Interviewer: The target is the pilus assembly protein PilZ from Mesoaciditogaceae. Where does our nanobody sit on it?

Designer: Across a surface made mostly of strands and loops. The structures and effects we discuss are computational predictions judged at the interface, not measurements.

Interviewer: The target sequence is: MAYFFEEVDINHIKPGLPLKIEVSSTNEFSGGEFKSTVDDIQGDLLKAGMPSLKGRFVPIPIGMMARISAVDQSSVYVFYASVLSNGEENGMTVTTFKLRSTIRRVQRRRFLRFEFIMNGTLKVAGTDQVYDFMTKDISAGGLRILMKANVDPGQIVLVTLDIDENLKLHDQQSQIVRKNDVESSELSEYGLTFLNMTSSFEDRMTRFVFKLELKSRGGKDD

The starting nanobody, numbered sequentially along its chain, is: EVQLVESGGGLVQAGGSLRLSCAASGFFFGFGITTWYRQAPGKEREWVAAIDTKGKTTYADSVKGRFTISRDNSKNTVYLQMNSLKPEDTAVYYCNVLEEVIFVDYPSYWGQGTQVTVSS

Modelled complex:
Amino acid sequence: MAYFFEEVDINHIKPGLPLKIEVSSTNEFSGGEFKSTVDDIQGDLLKAGMPSLKGRFVPIPIGMMARISAVDQSSVYVFYASVLSNGEENGMTVTTFKLRSTIRRVQRRRFLRFEFIMNGTLKVAGTDQVYDFMTKDISAGGLRILMKANVDPGQIVLVTLDIDENLKLHDQQSQIVRKNDVESSELSEYGLTFLNMTSSFEDRMTRFVFKLELKSRGGKDD
Amino acid sequence: EVQLVESGGGLVQAGGSLRLSCAASGFFFGFGITTWYRQAPGKEREWVAAIDTKGKTTYADSVKGRFTISRDNSKNTVYLQMNSLKPEDTAVYYCNVLEEVIFVDYPSYWGQGTQVTVSS
């Protein structure tokens, strides 16, 4: 959707930017979220510090596709790249990626997620199955939640959640996007998106997210 | 820009098979949930099958055992293999992707659909 992104050129990806590197799981490699930093970028090649997880360098297998986010003070850039090599340059461990997509700059207003901890309920559409959940974070269009449930990605659900005094969801139609098992837990983490948002709903969610942004900057209503 | 294109639809006799494809540009299927939906005339759009980022598949009860969703990451394509087709499977089939981006909601992308017609 053009509303979420705009395409930008490679010049926006500068040395020193922090990177988040997501790799899908395969049977041979457990995917996850890795950290790195841009070393250099020339043409369609990105050189980065070797990705790390929990403080340890991980040589991601050659040929793996990654979704990479580069973050600067004002913008987030998202793109896809594949691993070409893992090695050492000037005494530093590096990974070289080949760009496999254009670079998309994230539209600021629609893209803020904030830690948000609240209890809610979720009903599987067309059934009597109801589950309790706890949120982890919120954005203008979705939630990340924890719950013990028999729900799978693709299913339509109805969300009831008191987000704020003036923003209460009752049976808000949503779709499950992601399910991750939590190690050593009966809970799973779910990503969900709100469906069929009206202009009024979008406006109210946007105002709520803006209020959270002000609180995060130390702004207070006096 | 993300674009999704479905193909492989057509006319088939009951009991036959078709394989639908959804090809993507600007997006890689391993980084989102891909769902096949279908819509028959006069009916609401319904989900058919989904495949998540880990390759786990789920199916609507009406198609379990007959349809198989799969993904080929090297071709950046998702497939729906439809076997033992019934006239009730007649519909326009749509590919949908929900992408999770680190700092955004789950943007939704739709293809234009491909017609499947199953004759008795």

Were the binder to carry F28->W/F31->D/E99->W, how would it fare?

Designer: Likely far worse, with no reliable placement. Originally, F28 rests on target M65, Y80 and R100, F31 lies around target A66 and R67, and E99 forms a salt bridge with target R104. No single change can be blamed.

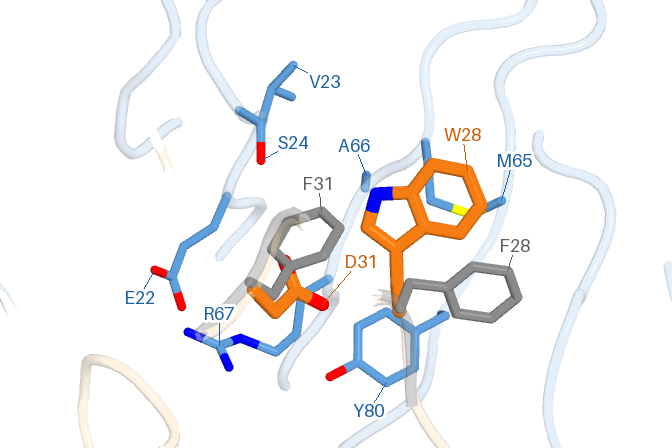
F31->D/F28->W overlaid on the earlier pose near target M65, R67 and Y80, with old side chains gray, new ones orange and target residues blue. These views use one predicted model apiece and draw its polar contacts as dashes; the text goes by what most predictions agree on, which may be fewer bonds.

Interviewer: Should F31->W/L98->F/I102->S go into affinity maturation?

Designer: No; predicted binding is far poorer, without a dependable pose. The changes enlarge F31 and L98, which touch target R67 and Q175 respectively, and shrink I102, which touches target K20. Crowding is one possibility.

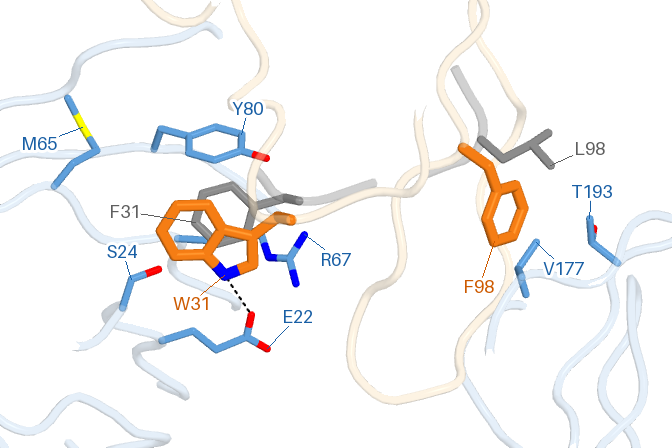
F31->W/L98->F near target M65, R67, Y80 and V177.

Interviewer: Imagine only I33->L. How would affinity compare?

Designer: Higher, by prediction. Isoleucine touches target V177, while leucine also reaches P153, G154 and Q175. Branching farther from the backbone seems to suit this patch. This becomes the parent sequence, the design that we change and compare against.

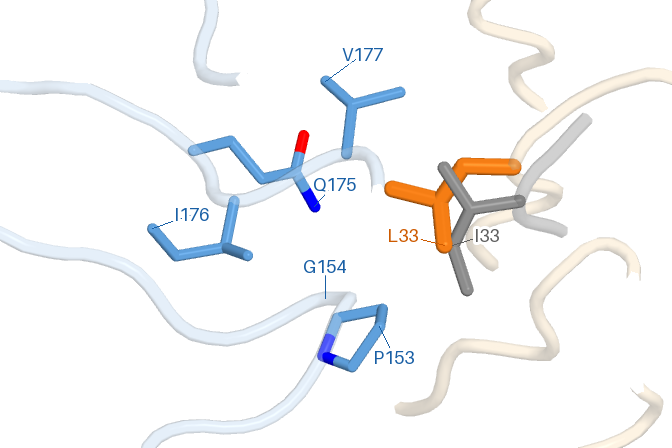
I33->L near target P153, G154, Q175 and V177.

Interviewer: How would the binder fare with E100->Q?

Designer: Likely worse than the parent sequence. Glutamine keeps the backbone hydrogen bond to target R67 and adds a bond to the backbone of target V177, but loses the salt bridge with target R178. The charge apparently matters more.

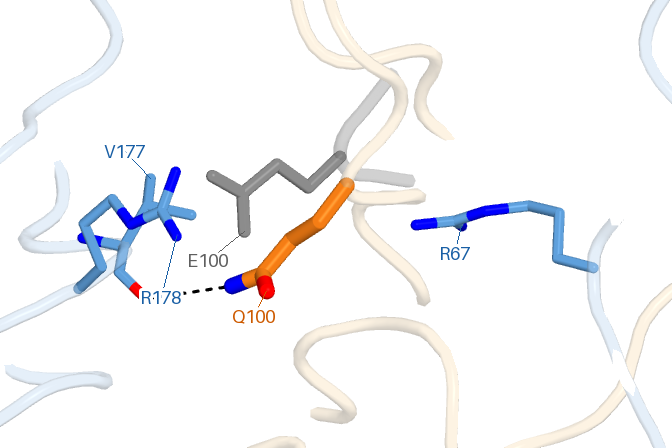
E100->Q near target R67, V177 and R178.

Interviewer: Should L98->I be included?

Designer: It is optional; predicted binding is about the same, so the parent sequence keeps leucine. Both side chains rest against target V177 and T193, which seem to accept either shape.

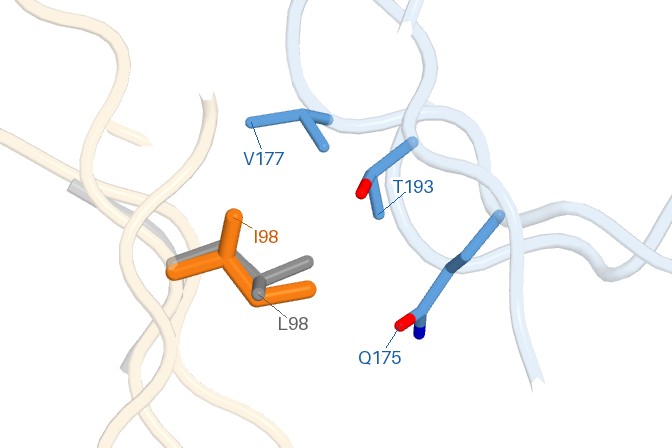
L98->I near target Q175, V177 and T193.

Interviewer: Picture a trial of F28->W/A50->L/P107->W. What happens to affinity?

Designer: It is expected to fall. W28 keeps the same partners, L50 meets target G154, and W107 extends to target V78, R104 and V106. However, binder F31 and T35 lose hydrogen bonds to target R67 and Q175, so the added bulk may disturb the fit elsewhere.

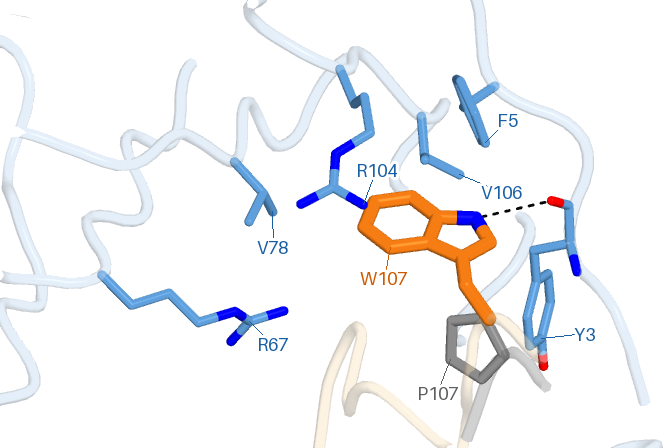
P107->W near target Y3, F5, V78 and R104.

Interviewer: Were the binder to carry D105->N, how would it do?

Designer: Likely better, and this becomes the parent sequence. Aspartate hydrogen-bonds to target S139 and G141, whereas asparagine lies against target F4. The pose shifts, and although some bonds disappear, binder framework Y37 gains hydrogen bonds to the backbone of target G154 and I156. The benefit may therefore be indirect.

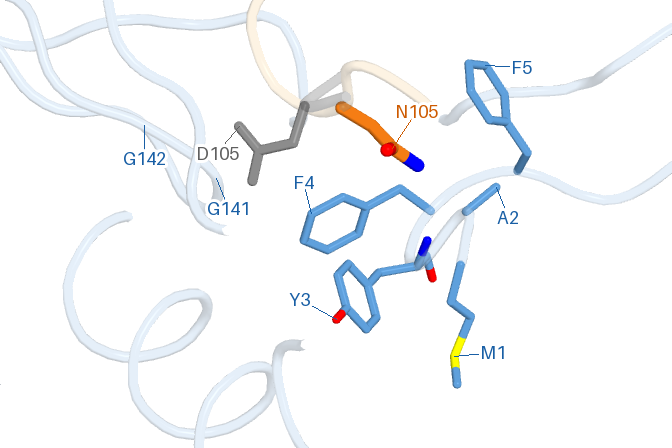
D105->N near target Y3, F4 and G141.

Interviewer: Does L33->W/N96->D/Y106->F belong in affinity maturation?

Designer: No; it is predicted to undermine binding severely, and no trustworthy pose emerges. In the parent sequence, L33 sits against target P153 and V177, N96 hydrogen-bonds to target Q175, and Y106 to target R178. Added bulk, new charge or the missing hydroxyl could each contribute.

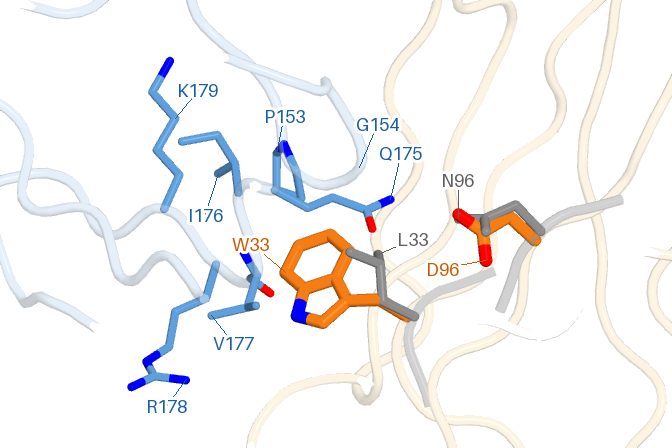
L33->W/N96->D overlaid on the earlier pose near target P153, Q175 and V177.

Interviewer: Imagine F28->Y/V104->D/P107->I. How would affinity compare?

Designer: Modelled affinity is higher, and all three enter the parent sequence. D104 trades contact with target F111 for salt bridges with target R113 and R178. I107 touches target F4 as well as F5, while Y28 keeps target M65 and Y80 but leaves R100. Charge pairing is a plausible explanation, though nothing isolates it.

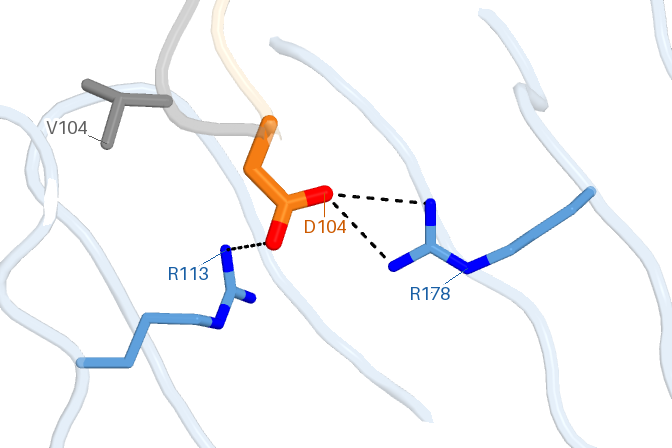
V104->D near target R113 and R178, with the old binder overlaid on the new pose.

Interviewer: How would a binder carrying E100->S fare?

Designer: Likely worse. The backbone bond to target R67 survives, but binder Y37 loses its bonds to target G154 and I156. Glutamate has no salt bridge here, so its direct contacts don't explain the drop. Since glutamine also fares worse, negative charge near the target's arginines may help.

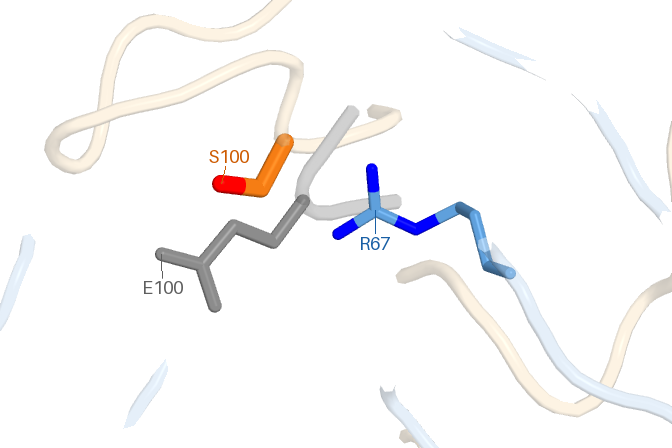
E100->S near target R67.

Interviewer: Should Y28->E go in?

Designer: No; it weakens predicted binding. Glutamate still touches target M65 and Y80, but binder F31 loses contact with that methionine. An aromatic ring probably suits this hydrophobic patch better than a charge.

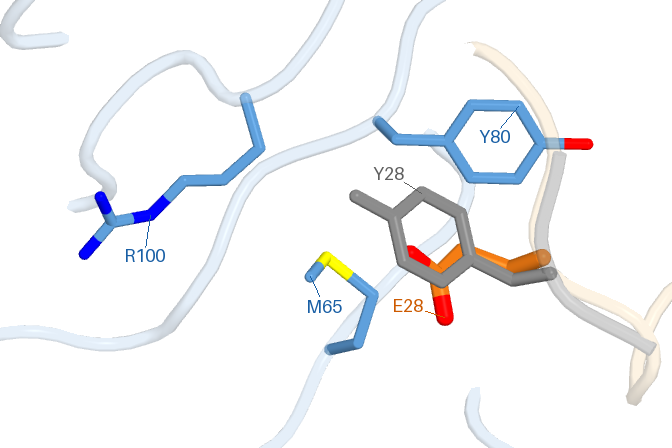
Y28->E near target M65, Y80 and R100.

Interviewer: Suppose the only change is L33->F. Where does affinity go?

Designer: Much lower, by prediction. Both residues touch target P153, so the contacts offer no explanation. The ring may simply be too large.

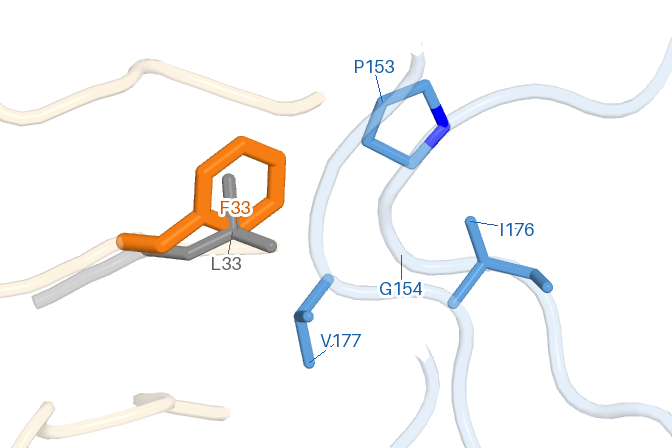
L33->F near target P153, G154 and V177.

Interviewer: And were the binder to carry T35->Y?

Designer: Likely far worse. Threonine only grazes target G154, while tyrosine hydrogen-bonds to its backbone and presses on target P153. But binder L33, Y37 and W47 lose interactions with target P153, I156 and D152 respectively, suggesting that tyrosine displaces its neighbors.

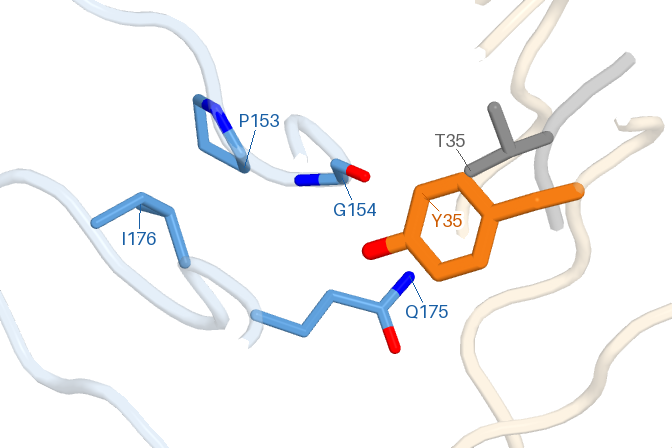
T35->Y near target P153, G154 and Q175.

Interviewer: Should G26->D/F31->L/V101->L join the maturation round?

Designer: No; computed binding is weaker. D26 approaches the like-charged target E7, and L31 gives up target M65 and Y80 for V23 and S24. Either might outweigh L101's added reach to target V78 and F111.

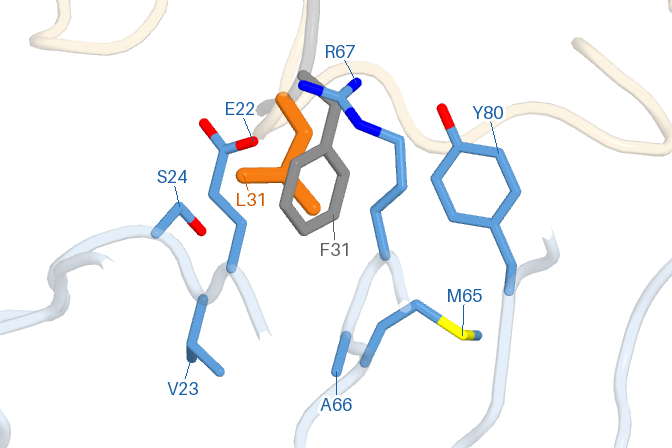
F31->L near target S24, M65, R67 and Y80.

Interviewer: Imagine G30->R alone. How does affinity compare?

Designer: It is expected to be far lower. Glycine's backbone hydrogen bond to target S24 disappears, and arginine merely brushes target S24 and M65. Binder Y37 also loses its hold on target G154 and I156. The loop may need glycine's flexibility.

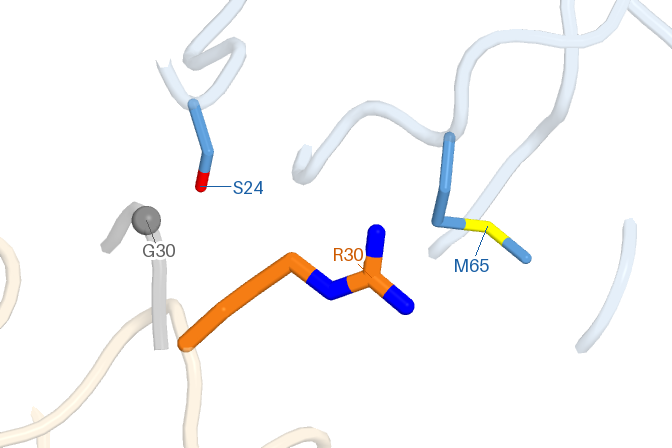
G30->R near target S24 and M65.

Interviewer: How would a trial of E99->A/F103->I/Y106->R fare?

Designer: Likely far worse. A99 loses the hydrogen bond to target Y80 and the salt bridge with target R104, while R106 brings positive charge beside target R178. Binder position 103 hardly meets target F111 either way. The charge changes are the likelier causes, though neither is tested alone.

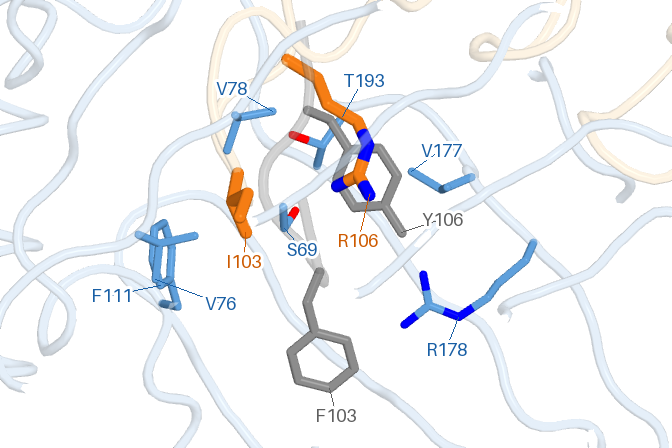
Y106->R/F103->I near target F111, V177, R178 and T193.

Interviewer: Which design comes out best overall?

Designer: The one carrying F28->Y/I33->L/V104->D/D105->N/P107->I. It is predicted to bind far better than the start, with a confidently modelled interface.

Its sequence is: EVQLVESGGGLVQAGGSLRLSCAASGFYFGFGLTTWYRQAPGKEREWVAAIDTKGKTTYADSVKGRFTISRDNSKNTVYLQMNSLKPEDTAVYYCNVLEEVIFDNYISYWGQGTQVTVSS

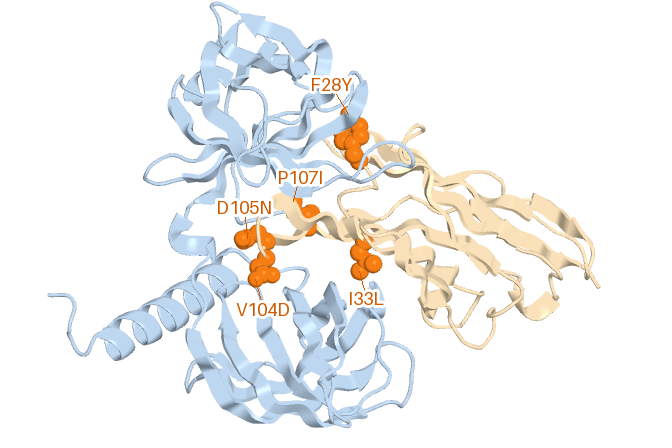
The final complex, with the target pale blue, the binder pale orange and side chains differing from the start as orange spheres.

Interviewer: What does this target want from a binder?

Designer: In CDR1, the predictions favor aromatic rings at 28 and 31 against target M65 and Y80, glycine at 30, leucine at 33 against target P153, and a small residue at 35. Framework Y37 and W47 hold the stretch around target G154.

In CDR3, they favor E99 facing target R104, D104 facing target R113 and R178, glutamate at 100 and neutral asparagine at 105. Leucine or isoleucine at 98 and tyrosine at 106 cover target V177, while I107 meets target F4 and F5.

They disfavor aromatic bulk at binder 33 or 35, arginine at 30, an acid at 28, neutralizing 100 and, less certainly, positive charge beside target R178. Extra contacts from a larger side chain seem a poor trade when its neighbors lose theirs.